Client: The target is a bacterial transferase hexapeptide repeat protein from Bacillota, possibly just one domain of it, and the binder is a 66-residue helical minibinder.

Target sequence: MIVGWEGKEPQLDLTVRMAENASAVGDVTAEAGVSLWYGAVVRGDISPIRIGRDTNIQDNAVIHGDPGVPTELGAQVSVGHSAVLHSCRVEDGCVIGMGAVVLKGCVIGAESMVAAGAVVAGGAIIPPGSLVVGVPGRVKRALTPEERQKLRDNAAEYLRLAAQLPQAEKRSRA

Starting binder: MSPAWEAYLKMVENNPKLIEIAQIIIDAEDAEEAYRRLRREHADDPAAVAAVDYMREYIRRYRARR

Computed backbone of the complex, before any changes:
């Protein structure tokens, strides 16, 4: 479902793939190769949401934010099942584990992994290549080069799988 | 390539305790005070000083945007 909000329409690249029950609302920009999976909700009614190339938003993941604080995802990011991103920045090549929560003002540095179920408290700034675990989320260690490659491979795998989803044929009409 | 964060990761790989130092700065209410204290405490360890300096610049970059 692609829905305008207060005169702002989702701007989805022609290559975006979207499950029939996924939703994009309001001020949302999604670049080439982005996929929205089953039950994903990207709601840019309060603040803008920007999603970079080849990023996947998996089943039942939710992206929303507070006034004045946009949510920004880089390229080749994987947002795991039921993850919640709220007014944060996730740099290129990250994996946000299933059920993880990333709160307002957080920055997840490039090629980092936020473990399943972790809660990254508001304002945390995570360096690149980090493994973040727990509640509250803490940097446990650096990822190895091999582990970072697996994060990139995951995004590439989802890009390939997304070919089976419908194209998001509906563009916002001016 | 972005060599700055790759160099940081190599330092951390060689000395895992640098992750604990990074976490102290991340958790600090006053990141500049934590930076100065940690830099002073580890002054005789060039790798630790480099990691602390990197973390300071990284945090400043993103906190200025908020």
């Amino acid at each position: 479902m692609i829905v305008g909000w207060e005169g702002k329409e989702p701007q989805l690249d022609l290559t975006v793939r979207m499950a029939e029950n996924a939703s994009a609302v309001g001020d949302v920009t999604a670049e080439a190769g982005v996929s929205l999976w089953y039950g994903a909700v990207v709601r840019g009614d309060i603040s803008p949401i920007r999603i970079g190339r080849d990023t996947n938003i998996q089943d039942n993941a939710v992206i929303h934010g507070d006034p004045g604080v946009p949510t920004e995802l880089g390229a080749q990011v994987s947002v795991g099942h039921s993850a919640v991103l709220h007014s944060c920045r996730v740099e290129d090549g990250c994996v946000i584990g299933m059920g993880a929560v990333v709160l307002k003002g957080c920055v997840i540095g490039a090629e980092s992994m936020v473990a399943a179920g972790a809660v990254v408290a508001g304002g945390a700034i995570i360096p690149p290549g980090s493994l973040v675990v727990g509640v509250p989320g803490r940097v446990k260690r650096a990822l190895t080069p091999e582990e970072r490659q697996k994060l990139r491979d995951n995004a590439a795998e989802y890009l390939r799988l997304a070919a089976q989803l419908p194209q998001a044929e509906k563009r916002s009409r001016a | 390539m972005s060599p700055a964060w790759e160099a940081y990761l190599k330092m951390v790989e060689n000395n895992p305790k640098l992750i604990e130092i990074a976490q102290i700065i991340i958790d600090a209410e006053d990141a500049e005070e934590a930076y100065r204290r940690l830099r002073r405490e580890h002054a005789d360890d060039p790798a630790a000083v480099a990691a602390v300096d990197y973390m300071r610049e990284y945090i400043r970059r993103y906190r200025a945007r908020r």

What is the site like?

Consultant: It is mostly loops, including the target's hydrophobic stretch I125, I126, P127 and P128, beside a strand carrying R138, V139 and R141. All structures and binding outcomes here are predicted rather than measured. Each round makes replacements in the baseline, the best binder so far, and they carry forward only if the variant improves on it.

Client: Would I26->K hurt the binder's grip on the target?

Consultant: Yes, it is predicted to weaken binding greatly. I26, on the binder's second helix, rests against target P127, and the lysine variant has no reliable pose. A proline ring offers nothing to offset a buried charge, which may explain the loss.

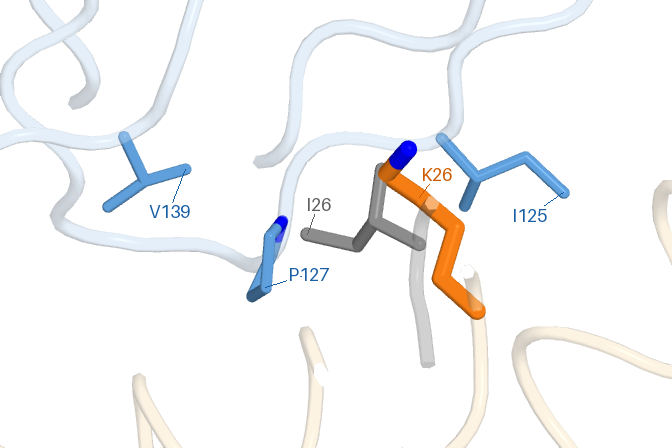
I26->K near target I125, P127 and V139, with the old side chain gray, the new one orange and target residues blue. Here and below, any dashes link polar atoms that lie close in one sampled model; the text counts only contacts that most of the models share.

Client: Tell me whether Q23->D gains or loses affinity.

Consultant: It loses predicted affinity. Binder Q23, also on helix 2, touches target V139 and hydrogen bonds to its backbone. Aspartate is shorter and cannot donate a side-chain hydrogen bond, so it probably loses that link, though its placement is uncertain.

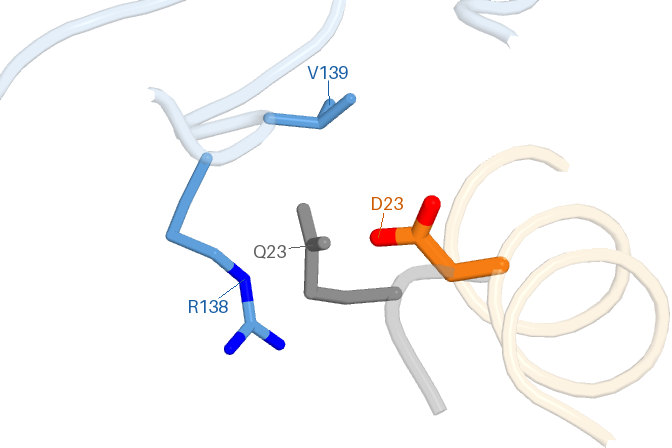
Q23->D beside target R138 and V139.

Client: Would you expect I19->S/Y54->M to destabilise the complex?

Consultant: Yes, the complex is likely destabilised. Binder I19 lies against target V139 and R141, while binder Y54, on helix 4, meets target P128. No dependable pose emerges. Reduced hydrophobic packing is plausible, but neither replacement can be blamed alone.

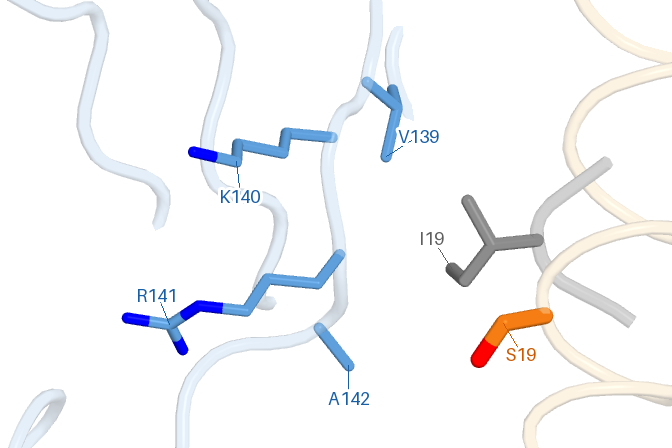
I19->S beside target V139, K140, R141 and A142.

Client: Would Q23->W/Y58->F hurt the binder's grip?

Consultant: No, predicted binding holds about steady, so the baseline stays. Hydrogen bonds to the backbone of target V139 and I126 disappear. However, the tryptophan covers target I126, P127 and V139, and the phenylalanine still meets I125 and P128. New packing may offset the lost bonds.

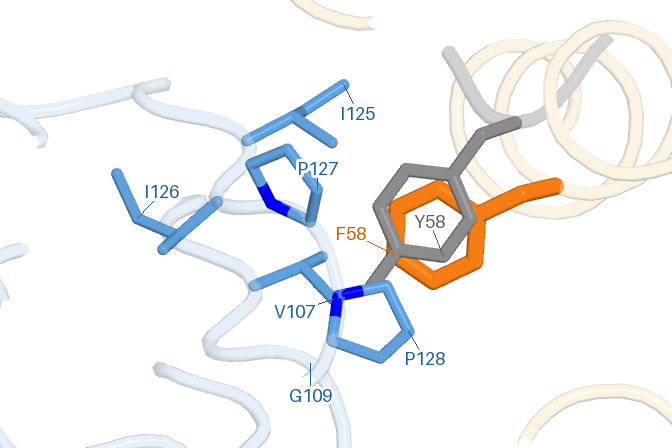
Y58->F among target G109, I125, I126, P127 and P128.

Client: Does I19->D gain or lose affinity?

Consultant: It loses a great deal of predicted affinity, and the binder cannot be placed with confidence. Isoleucine gives target V139 and R141 a nonpolar surface to lean on. The nearby arginine might seem to invite an acid, but that packing apparently matters more.

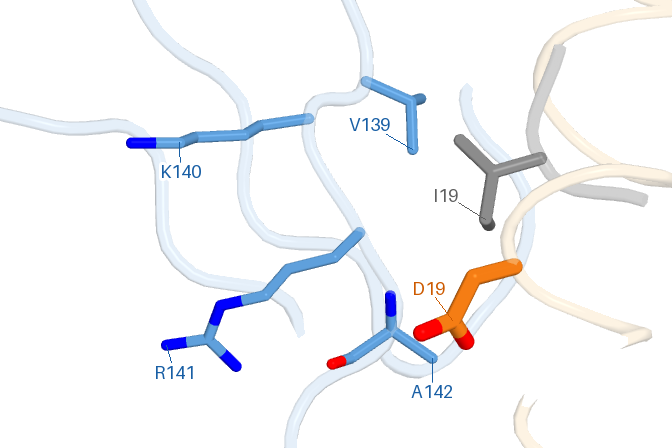
I19->D beside target V139 and R141.

Client: Would you expect Q23->F/Y62->G to destabilise the complex?

Consultant: Yes, the modelled complex is less stable, with no clear pose. Phenylalanine cannot keep the hydrogen bond to target V139, and glycine removes the ring lying against target R89 and V107. Glycine may also loosen helix 4, but this round cannot separate the effects.

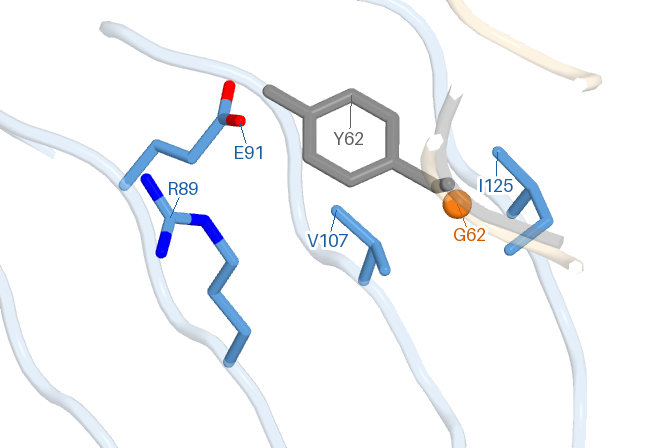
Y62->G near target R89, E91, V107 and I125.

Client: Would W5->F hurt the binder's grip?

Consultant: Yes, binding is predicted to weaken. W5, on the binder's first helix, spans target E111 and P128. Phenylalanine keeps an aromatic ring, but without a trustworthy pose the contacts do not explain why it falls short.

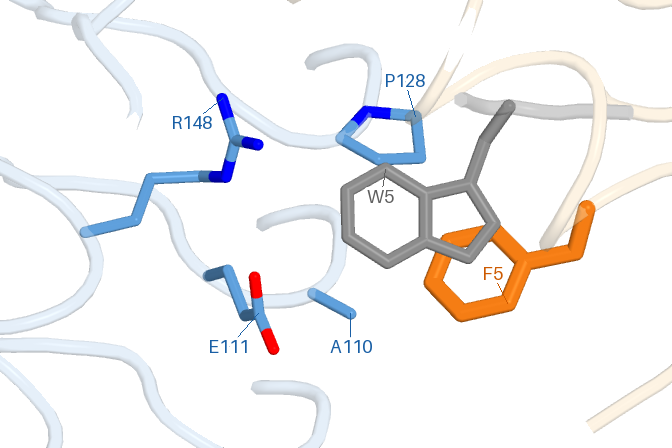
W5->F near target A110, E111, P128 and R148.

Client: Tell me whether I19->K gains or loses affinity.

Consultant: Predicted affinity falls sharply, and the pose becomes uncertain. Lysine brings a positive charge where isoleucine meets target V139 and R141. Since aspartate also fares badly, losing hydrophobic contact is a likelier common cause than repulsion from the arginine.

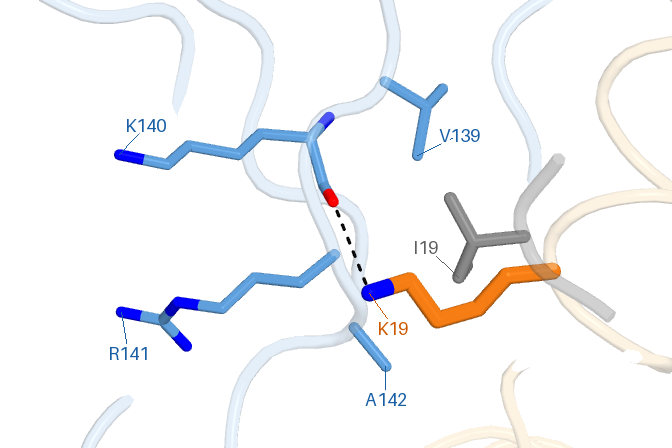
I19->K beside target V139 and R141.

Client: Would you expect R66->E to destabilise the complex?

Consultant: No, predicted stability stays about the same, and the replacement is not kept. The binder's last residue touches target G105 as arginine and makes no lasting contact as glutamate. That peripheral contact seems dispensable.

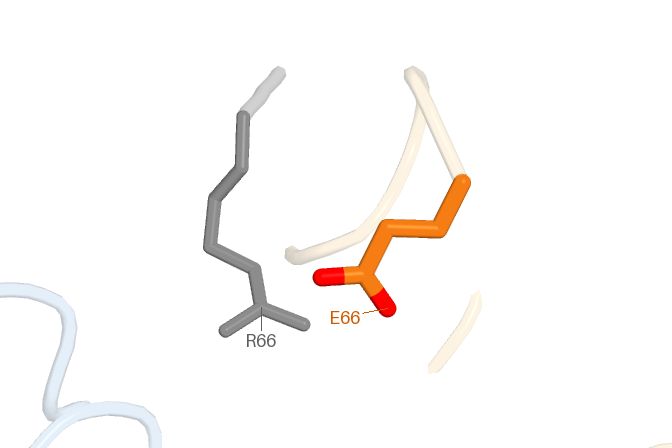
R66->E, with the old binder laid onto the new pose and no target residue close enough to draw.

Client: Would I19->L/I26->E hurt the binder's grip?

Consultant: Yes, it is expected to weaken binding severely, leaving no convincing pose. Leucine changes the shape facing target V139 and R141, while glutamate puts a charge by target P127. The earlier lysine result casts suspicion on binder position 26, but leucine is not tested alone.

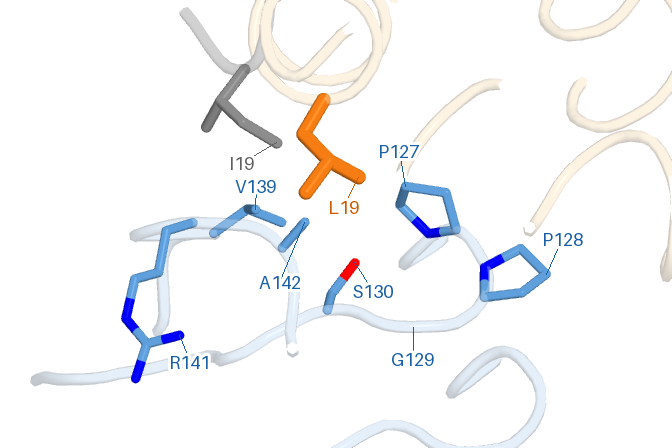
I19->L near target P127, V139, R141 and A142.

Client: Does L9->V gain or lose affinity?

Consultant: It gains a great deal of predicted affinity and becomes the baseline. On helix 1, leucine presses against target P128, G129 and R148, whereas valine only grazes that area. Elsewhere, binder I26 gains contact with target A124 and I126, and binder Y62 with target E91. The smaller side chain may let the whole binder seat better.

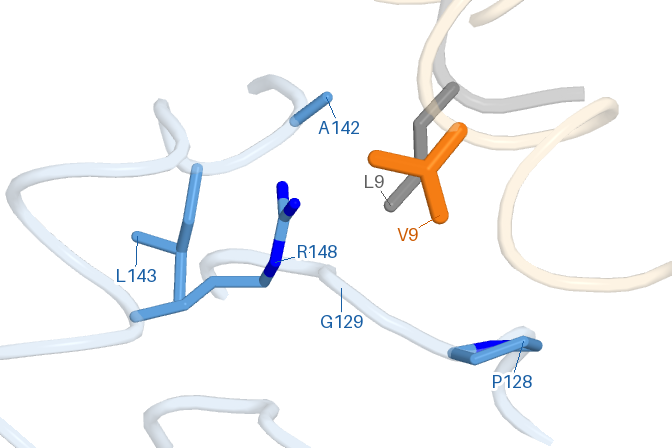
L9->V near target P128, G129, A142, L143 and R148.

Client: Would you expect Y62->Q to destabilise the complex?

Consultant: No, the complex is predicted to be stabilised, and the replacement is kept. Tyrosine packs against target R89, E91, V107 and I125, hydrogen bonding to E91. Glutamine retains the V107 and I125 contacts and hydrogen bonds to R89, while binder R65 gains a salt bridge with target E91. This polar network probably suits the site's charged edge.

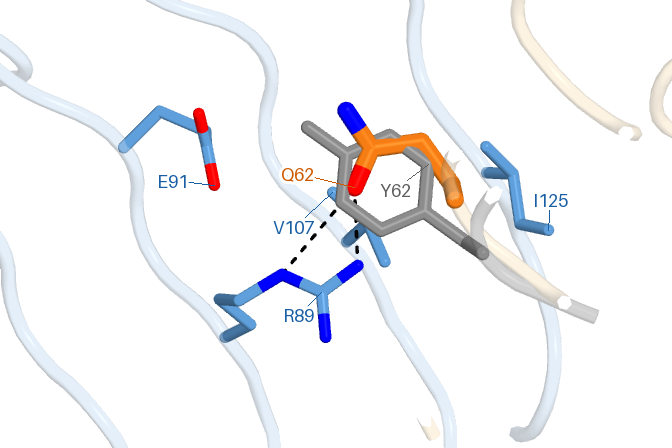
Y62->Q among target R89, E91, V107 and I125.

Client: Would V12->T hurt the binder's grip?

Consultant: No, binding is expected to hold steady, so valine stays. Both side chains only brush target A142 from helix 1. They are similar in shape, and adding a hydroxyl at such a light contact seems to matter little.

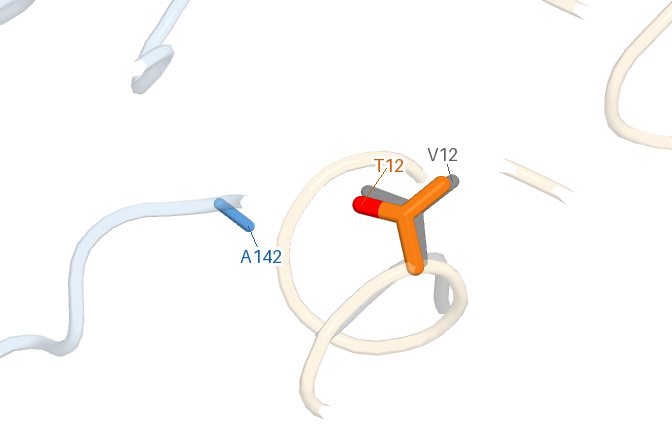
V12->T beside target A142.

Client: Tell me whether I59->Q gains or loses affinity.

Consultant: It suffers a large predicted loss. Binder I59, on helix 4, sits against target I125, and the glutamine variant has no reliable placement. A polar amide is presumably a poor substitute in this pairing of two hydrocarbon side chains.

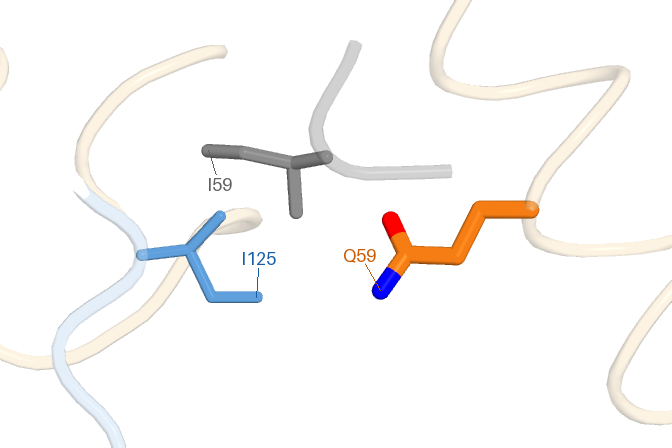
I59->Q beside target I125, with the variant laid onto the earlier design's pose.

Client: Would you expect V9->Q/M55->A to destabilise the complex?

Consultant: Yes, strong destabilisation is predicted, with no settled pose. Binder V9 only skims the surface around target P128 and G129, so glutamine may crowd it. Alanine removes most of the side chain that binder M55 lays against target P127. Either or both could be responsible.

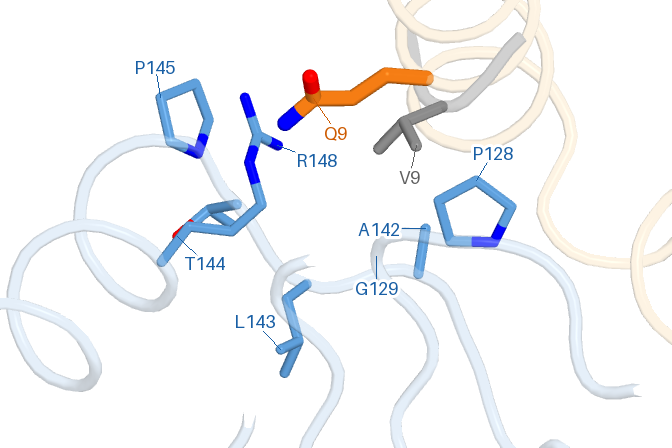
V9->Q near target P128, G129, A142 and R148, with the variant laid onto the earlier design's pose.

Client: Would A22->V hurt the binder's grip?

Consultant: No, it is predicted to improve it, and this becomes the baseline. Alanine on helix 2 makes no consistent contact, whereas valine reaches target P127. The added methyl groups probably fill spare room beside a ring already contacted by binder I26 and M55.

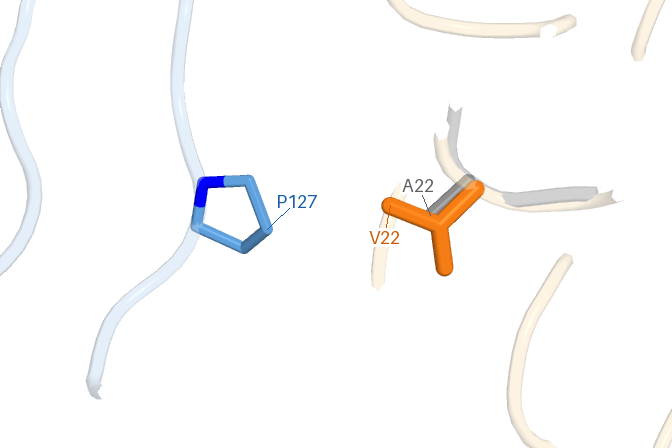
A22->V beside target P127.

Client: Does M55->Q gain or lose affinity?

Consultant: It loses predicted affinity, so methionine stays. Glutamine still touches target P127 and adds a hydrogen bond to the backbone of target I125. However, binder Y58 loses its packing and backbone hydrogen bond at target I126, bonding to target E91 instead. The new bonds apparently do not repay that disruption.

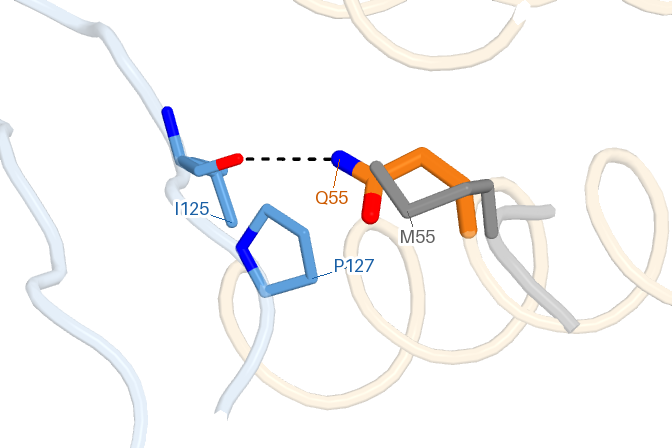
M55->Q beside target I125 and P127.

Client: Would you expect P3->R to destabilise the complex?

Consultant: No, computed stability is about unchanged, and the baseline stands. Proline, early in helix 1, has no regular target contact. Arginine forms a salt bridge with target E111 but also approaches target R152, so attraction and repulsion may cancel.

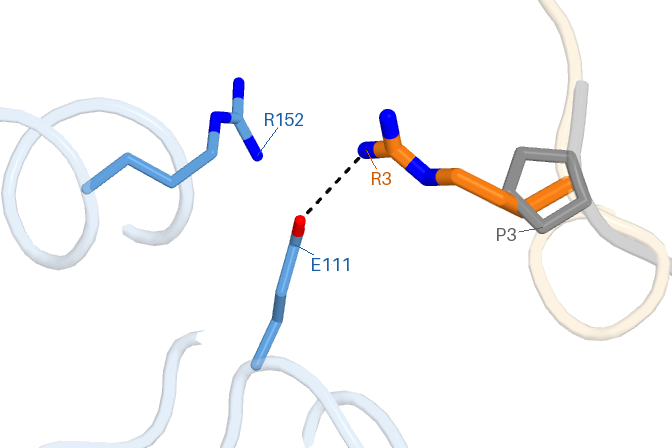
P3->R near target E111 and R152.

Client: Would W5->E/E13->Q hurt the binder's grip?

Consultant: No, predicted binding improves, and both replacements are kept. Tryptophan contacts target A110, E111, P128 and R148. Glutamate retains only P128, but binder M1 now lies against target E111, P128 and R148. In the loop after helix 1, binder Q13 keeps the contact with target T144 and adds a hydrogen bond to the backbone of target A142. The repacking and the new bond may both help, so neither replacement earns sole credit.

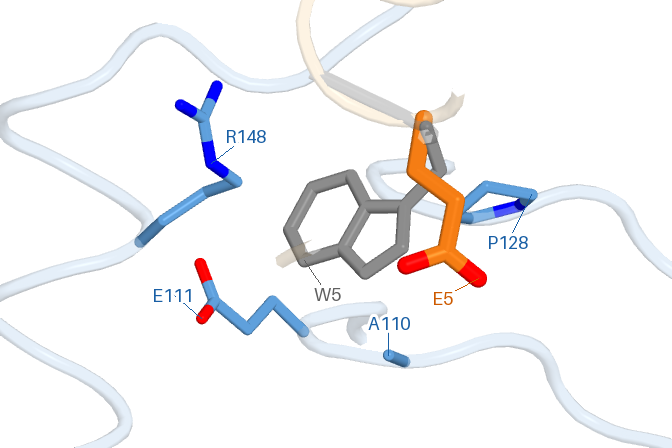
W5->E near target A110, E111, P128 and R148.

Client: Which design is best overall?

Consultant: The one carrying W5->E/L9->V/E13->Q/A22->V/Y62->Q. It is predicted to bind far better than the starting binder, and its interface is modelled with confidence.

Final binder: MSPAEEAYVKMVQNNPKLIEIVQIIIDAEDAEEAYRRLRREHADDPAAVAAVDYMREYIRRQRARR

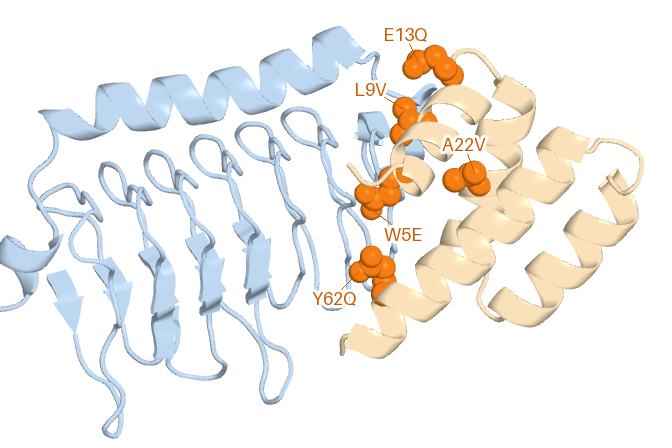
The final complex, with the target pale blue, the binder pale orange and side chains that differ from the start as orange spheres.

Client: What does this target want from a binder?

Consultant: The predictions favor hydrophobic cover over the target loop from I125 to P128. Binder V22, I26 and M55 surround target P127, binder I59 meets target I125, and binder Y54 and Y58 lie against target P128. Alongside, binder I19 supplies nonpolar packing against target V139 and R141. Size needs to match the space: valine is favored over the larger leucine at binder position 9, but over the smaller alanine at 22.

Around that core, they favor well-placed polar groups. Binder Q23 and Y58 bond to the target backbone, although tryptophan and phenylalanine together do about as well. Binder Q62 and R65 engage target R89 and E91, while binder E5 and Q13 are supported only as a pair.

They argue against charges at binder positions 19 and 26, aspartate at 23, phenylalanine at 5, and glutamine at 55 or 59. The charge changes at peripheral binder positions 3 and 66 bring no predicted gain, and an added hydrogen bond is worth little if it disturbs the packing on the central loop.